# Side-chain swaps in a nanobody against rotavirus NSP3

A tyrosine on a β-strand marked the target site, offering its broad ring to the binder, with methionine, valine and a second tyrosine nearby. The target was the DRBM domain of non-structural protein 3 (NSP3) from Rotavirus C, and the binder was a nanobody. All structures and outcomes here were computed, and none was confirmed by experiment.

Target sequence: PDPLIRLNDCKTKYGIDIICRFYIVLDNDGSIIHMCYMRTGSAEAVAKGRSKKEAKRIAAKDILDQIGL

Starting nanobody: DVQLVESGGGLVQPGGSLRLSCAASGFTSSLKNMGWFRQAPGKEREFIGAIWIKIGLTYYAVSEKGRFTISRDNSKNTLYLQMNSLRPEDTAVYYCAAALVFLYDPEDPNEYDYWGQGTLVTVSS

The two are predicted to dock like this:
Amino acid sequence: PDPLIRLNDCKTKYGIDIICRFYIVLDNDGSIIHMCYMRTGSAEAVAKGRSKKEAKRIAAKDILDQIGL
Amino acid sequence: DVQLVESGGGLVQPGGSLRLSCAASGFTSSLKNMGWFRQAPGKEREFIGAIWIKIGLTYYAVSEKGRFTISRDNSKNTLYLQMNSLRPEDTAVYYCAAALVFLYDPEDPNEYDYWGQGTLVTVSS
Repeated sequence: PDPLIRLNDCKTKYGIDIICRFYIVLDNDGSIIHMCYMRTGSAEAVAKGRSKKEAKRIAAKDILDQIGL
Repeated sequence: DVQLVESGGGLVQPGGSLRLSCAASGFTSSLKNMGWFRQAPGKEREFIGAIWIKIGLTYYAVSEKGRFTISRDNSKNTLYLQMNSLRPEDTAVYYCAAALVFLYDPEDPNEYDYWGQGTLVTVSS
């Protein structure tokens, strides 16, 4: 299952607040790297990916693992 | 506790280069971010850039024009700032900073838990 869907379901079900912020960085070869910062309560994660959605998905899975859902 | 010690500052001519080092010691395994700031005489502290240690990704202030490069030697817990094509307006005290949490806003000095004493860089003919 998509971690983004799972996290959104948790947000709705448990009423948790999720803070998310993105950054864009250029790699040495000029390609774009996306970073996602994510936090809810004491759980936080950072991830990188080839797209904004990929970075967010990786961060969301990390958050879900930390909160046991 | 964490201690940060900057070194490598000094006098350099315009167009020159310097590499600054920031050695971290103490409970360094808990650090999530490190970064560089500078403060010129009579000015507010200015963000240069930061690294998220876990993912090895660096972020630079929008005003940076690519003359500065941040890197980190994980084995030595040392953060570097390579400064090229230096100009007189780069004259400042350069500060290393570190955070125990992942930075939400890397430009906000209040998010950093530890600061070094600073190292003076003077760019002058």

Numbering runs sequentially along each chain and follows no antibody scheme. At the start, the nanobody's Trp52, Tyr59 and Pro106 gathered around that tyrosine, target Tyr23. The binder's CDR2 loop covered a nonpolar patch around target Met35 and Val46, while its CDR3 loop laid Phe102 and Tyr104 against target Tyr37.

## 1. Tyr104Asp

The first mutant, Tyr104Asp in CDR3, was a poorer predicted binder than the start. The tyrosine had rested against target Ile19, Arg21 and Tyr37, with backbone hydrogen bonds to Arg21 and Tyr23. With aspartate, no reliable complex emerged. A short, charged side chain probably could not cover the surface that the ring had.

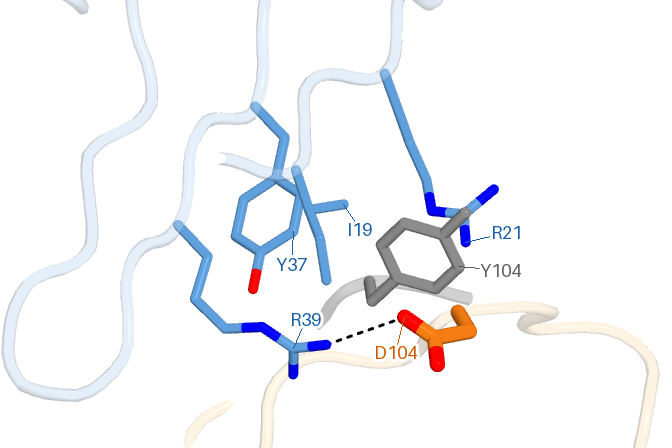
Tyr104Asp beside target Ile19, Arg21, Tyr37 and Arg39, with the old side chain gray, the new one orange and target residues blue. These views use one predicted model apiece and draw its polar contacts as dashes; the discussion ignores those that don't recur across predictions.

## 2. Tyr104Arg and Asp105Asn

Pairing Tyr104Arg with Asp105Asn decreased predicted affinity relative to the start. Binder Asp105 had only grazed target Arg21 and Tyr23, so the loss of the well-packed Tyr104 was the likelier cause, although the pair could not establish that. The mutant's placement was uncertain, and the starting design stayed.

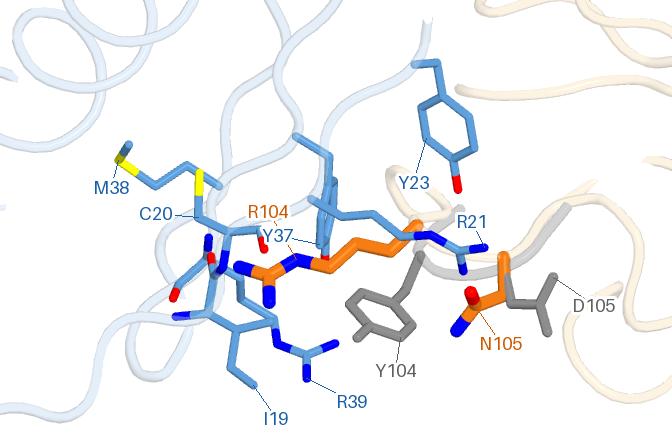
Tyr104Arg and Asp105Asn, laid onto the earlier pose, near target Ile19, Arg21, Tyr23 and Tyr37.

## 3. Gly56Ser

Gly56Ser in CDR2 far outperformed the start in silico and became the best design so far. Glycine had made no lasting contact, and serine only brushed target Lys48. Elsewhere, binder Lys32 gained a salt bridge to target Glu44, and binder Ile55 lost contact with target Met35. Serine's own contact hardly explained the gain; being less flexible than glycine, it may have steadied the loop.

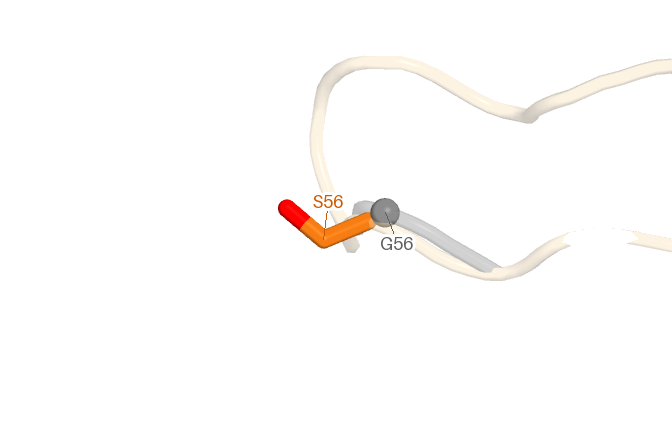
Gly56Ser, with no target residue near enough to be drawn.

## 4. Ser56Pro and Tyr59Arg

Ser56Pro with Tyr59Arg was strongly disfavored by the calculation against the Gly56Ser design. Ser56 had lain lightly against target Lys48 and Tyr59 had packed against target Tyr23, but the mutant had no dependable binding position. Proline could have distorted the loop, and arginine removed an aromatic partner, so either swap might have been responsible.

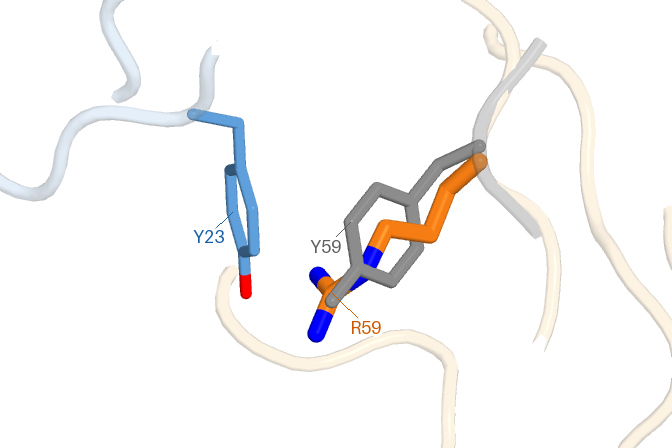
The Tyr59Arg swap, laid onto the earlier pose, beside target Tyr23.

## 5. Ile55Val

Ile55Val, which shortened a CDR2 side chain by one carbon, was predicted to weaken binding greatly. Valine kept isoleucine's contacts with target Val46, Ala47 and Lys48, including the backbone hydrogen bond to Lys48, and added Met35. Binder Lys54 came against target Val46, while the salt bridge from binder Lys32 to target Glu44 disappeared. These shifts suggested a subtly different seating but did not clearly account for so large a drop.

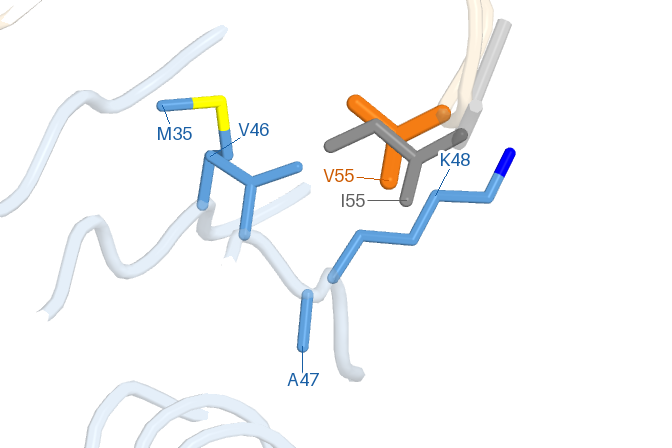
Ile55Val among target Met35, Val46, Ala47 and Lys48.

## 6. Tyr104Glu

With Tyr104Glu, predicted affinity fell far below that of the best design so far. Tyrosine's packing against target Ile19, Arg21 and Tyr37 gave way to an unresolved interface. Glutamate might seem a natural partner for Arg21, but an opposite charge was apparently no substitute for the ring.

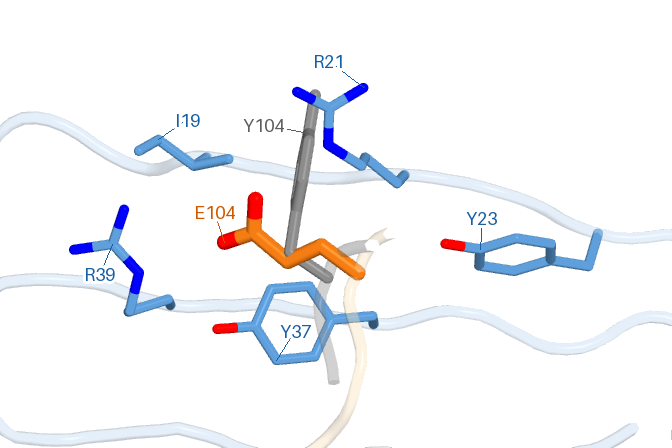
Tyr104Glu near target Ile19, Arg21, Tyr23, Tyr37 and Arg39.

## 7. Ile55Trp and Leu57Val

The mutant carrying Ile55Trp and Leu57Val was a much poorer predicted binder. Ile55 had sat along target Val46, Ala47 and Lys48, and Leu57 against Val25, Ile33 and Met35; the new contacts could not be trusted. Tryptophan may have been too bulky for a spot where even valine had fared badly, but its effect was not separated from the swap at 57.

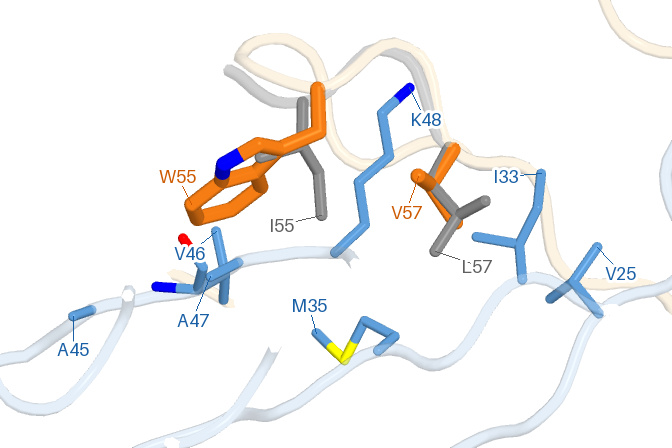
Ile55Trp and Leu57Val, laid onto the earlier pose, near target Val25, Ile33, Met35, Val46 and Lys48.

## 8. Tyr59Ile and Tyr104Ser

Tyr59Ile combined with Tyr104Ser underperformed in silico by a wide margin. The swaps removed one ring from target Tyr23 and another from target Ile19, Arg21 and Tyr37, leaving no convincing complex. Lost aromatic packing in both loops was a plausible cause, with each swap's share unknown.

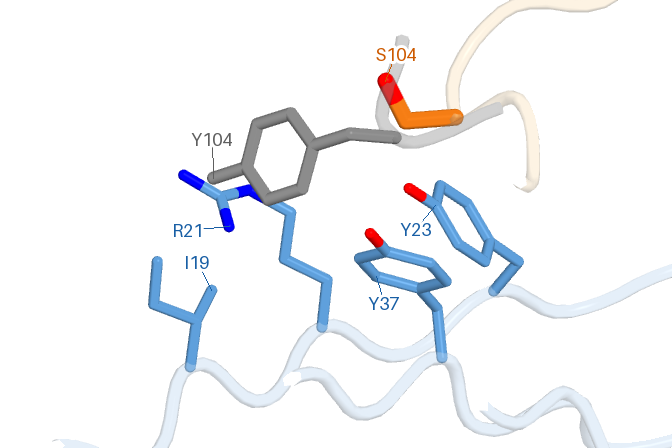
The Tyr104Ser swap beside target Ile19, Arg21, Tyr23 and Tyr37.

## 9. Tyr104Arg

Tyr104Arg, now the only swap on the Gly56Ser design, sharply decreased predicted affinity. The nanobody could no longer be placed reliably, even with its Asp105 intact. Arginine had the length to replace tyrosine, but it would have brought positive charge close to target Arg21 and probably suited the nonpolar Ile19 poorly.

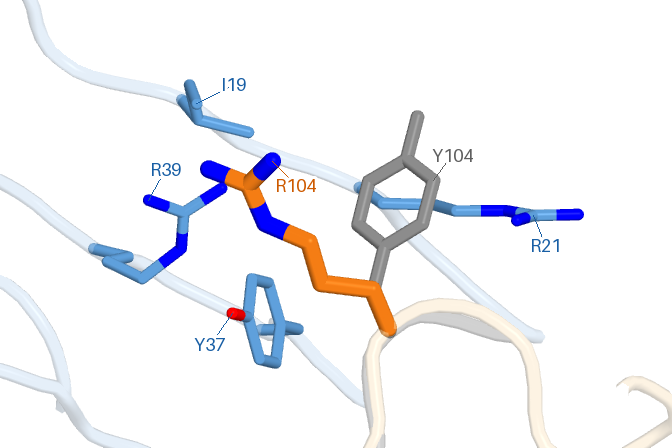
Tyr104Arg, laid onto the earlier pose, near target Ile19, Arg21, Tyr37 and Arg39.

## 10. Tyr104Asp

Tyr104Asp, repeated with Ser56 present, was heavily disfavored by the calculation. Again no credible interface replaced the ring's contacts with target Ile19, Arg21 and Tyr37. Whatever serine contributed in CDR2 evidently could not offset this loss in CDR3.

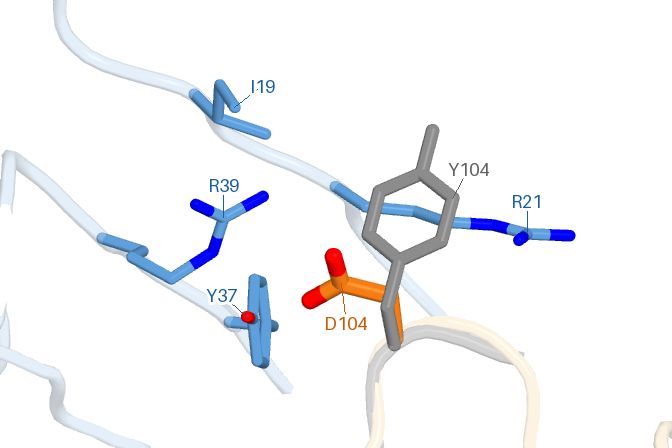
Tyr104Asp, laid onto the earlier pose, near target Ile19, Arg21, Tyr37 and Arg39.

## 11. Tyr59Arg

On its own, Tyr59Arg made a far poorer predicted binder than the best design so far. Without this ring against target Tyr23, the whole arrangement became uncertain. The swap was thus enough for a large loss without the proline of mutant 4, suggesting that the contact between the two tyrosines mattered.

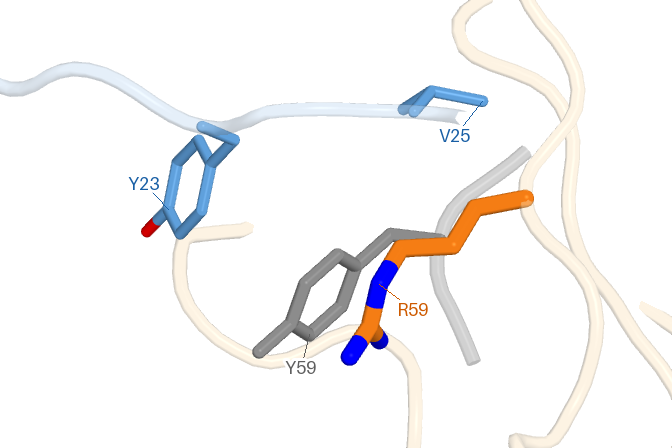
Tyr59Arg beside target Tyr23 and Val25.

## 12. Trp52Pro

Trp52Pro in CDR2 was predicted to weaken binding severely. Tryptophan had spanned target Tyr23, Met35 and Val46, whereas the mutant found no well-defined position. Proline lacks both that reach and a backbone NH, so it may have spoiled the packing and the loop's shape together.

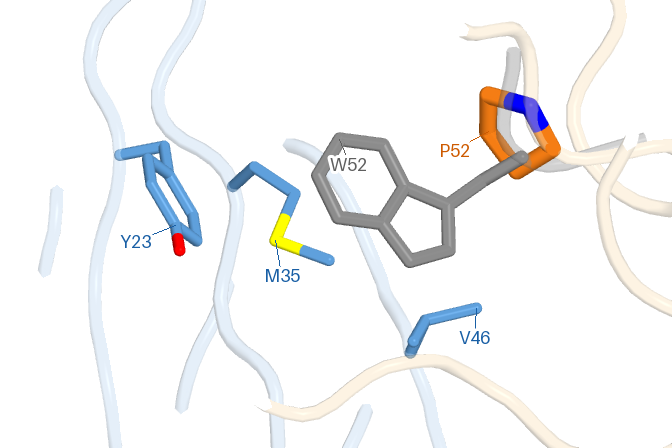
Trp52Pro, laid onto the earlier pose, near target Tyr23, Met35 and Val46.

## 13. Tyr104Pro

The Tyr104Pro mutant greatly underperformed the best design so far in silico. Proline met only target Tyr23, giving up tyrosine's packing and hydrogen bonds, and the nanobody shifted. Binder Trp52 left target Tyr23 and Val46, and binder Tyr59 also left Tyr23. New contacts, from binder Lys54 to target Val46 and from binder Ile55 and Phe102 to target Met35, apparently did not compensate.

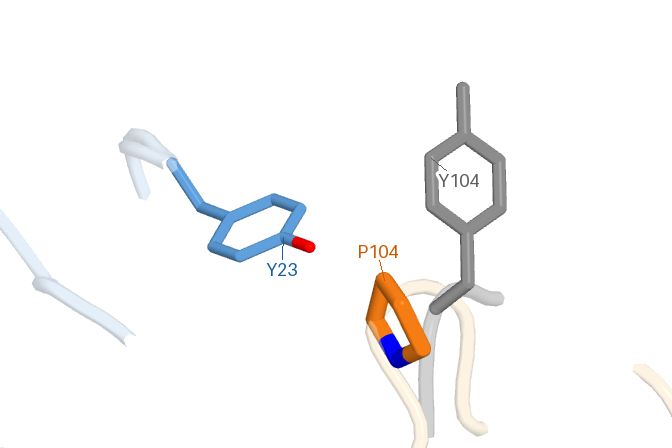
Tyr104Pro beside target Tyr23, with the old binder laid onto the new pose.

## 14. Val101Ser

Val101Ser in CDR3 increased predicted affinity and joined Ser56 in the best design so far. Valine and serine alike only skimmed target Glu44, and binder Lys32 lost its salt bridge to that residue, so the contacts left the gain unexplained. A small polar side chain may simply have been more comfortable beside a charged group.

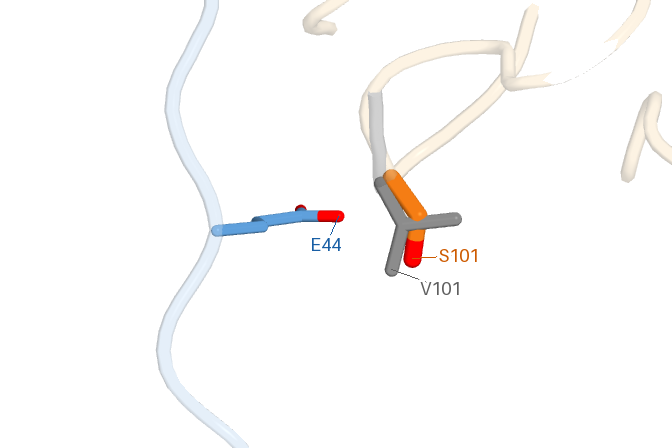
Val101Ser beside target Glu44.

## 15. Leu103Val and Tyr104His

Leu103Val with Tyr104His gave a much poorer predicted binder than the Ser101 design, with no trustworthy placement. Leu103 had made only glancing contact with target Tyr37, so suspicion fell on position 104, though neither swap was tested alone. Histidine's smaller, more polar ring may have fitted target Ile19, Arg21 and Tyr37 less well.

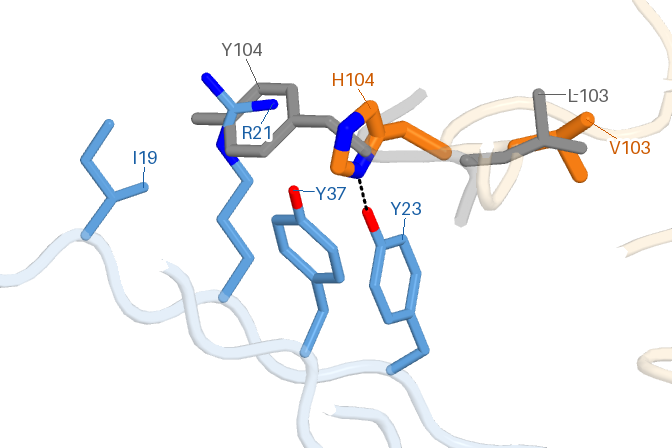
Leu103Val and Tyr104His near target Ile19, Arg21, Tyr23 and Tyr37.

## 16. Trp52Tyr and Leu57Ala

Trp52Tyr together with Leu57Ala was favored by the calculation over the Ser101 design, and both swaps were kept. Tyr52 retained target Met35 and Val46 but released Tyr23, while Ala57 retained Val25 but released Ile33 and Met35. Meanwhile, binder Ile55 regained target Met35, and binder Ser56 settled against target Asn28 with a hydrogen bond between their backbones. The smaller side chains may have let CDR2 lie closer, but neither swap could be credited alone.

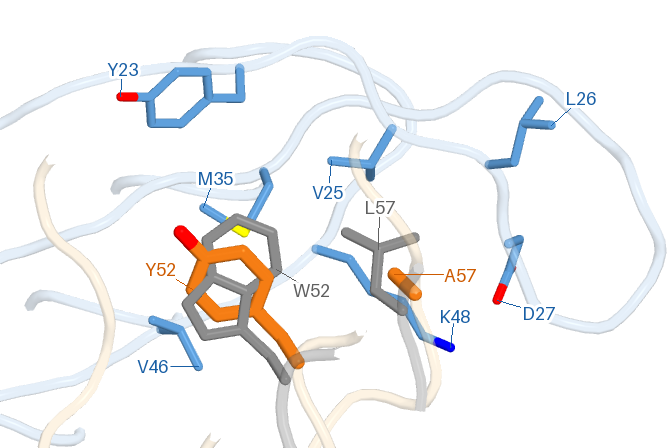
Trp52Tyr and Leu57Ala near target Tyr23, Val25, Met35 and Val46.

## The best design and what the target favored

The best design overall carried Trp52Tyr, Gly56Ser, Leu57Ala and Val101Ser. It was a far better predicted binder than the start, with a confidently modelled interface.

Final nanobody: DVQLVESGGGLVQPGGSLRLSCAASGFTSSLKNMGWFRQAPGKEREFIGAIYIKISATYYAVSEKGRFTISRDNSKNTLYLQMNSLRPEDTAVYYCAAALSFLYDPEDPNEYDYWGQGTLVTVSS

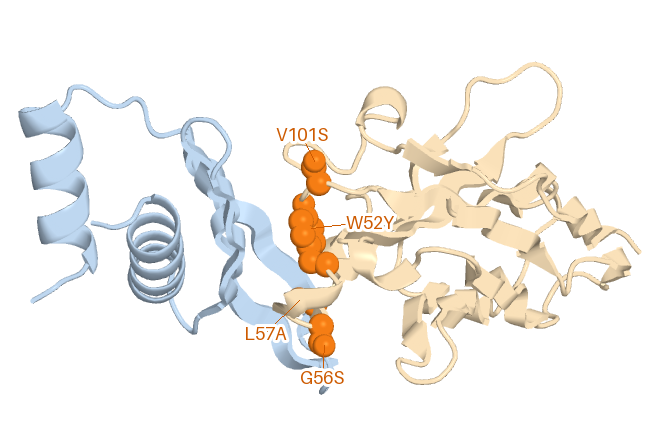
The whole final complex, with the target pale blue, the binder pale orange and side chains that differ from the start as orange spheres.

The predictions favored aromatic side chains laid across the target's strands. Binder Tyr104 covered target Ile19, Arg21 and Tyr37, and binder Tyr59 met target Tyr23 and Val25; every mutant that replaced either ranked lower. Binder Phe102, against target Tyr37 and Glu44 through Val46, and binder Pro106, against target Tyr23, were never varied. Nor were binder Lys32 and Lys54, which formed salt bridges to target Glu44 and Asp62, respectively, in the final model.

In CDR2, the predictions favored isoleucine at 55, serine at 56, and tyrosine at 52 paired with alanine at 57. This loop covered target Met35 and Val46, and its Ser56 and Thr58 bonded backbone to backbone with target Asn28 and Leu26. At the edge of the interface, serine was preferred to valine at binder position 101. The changes to avoid, by these predictions, were charged residues or proline at 104, arginine at 59, proline at 52 and even the modest trim to valine at 55.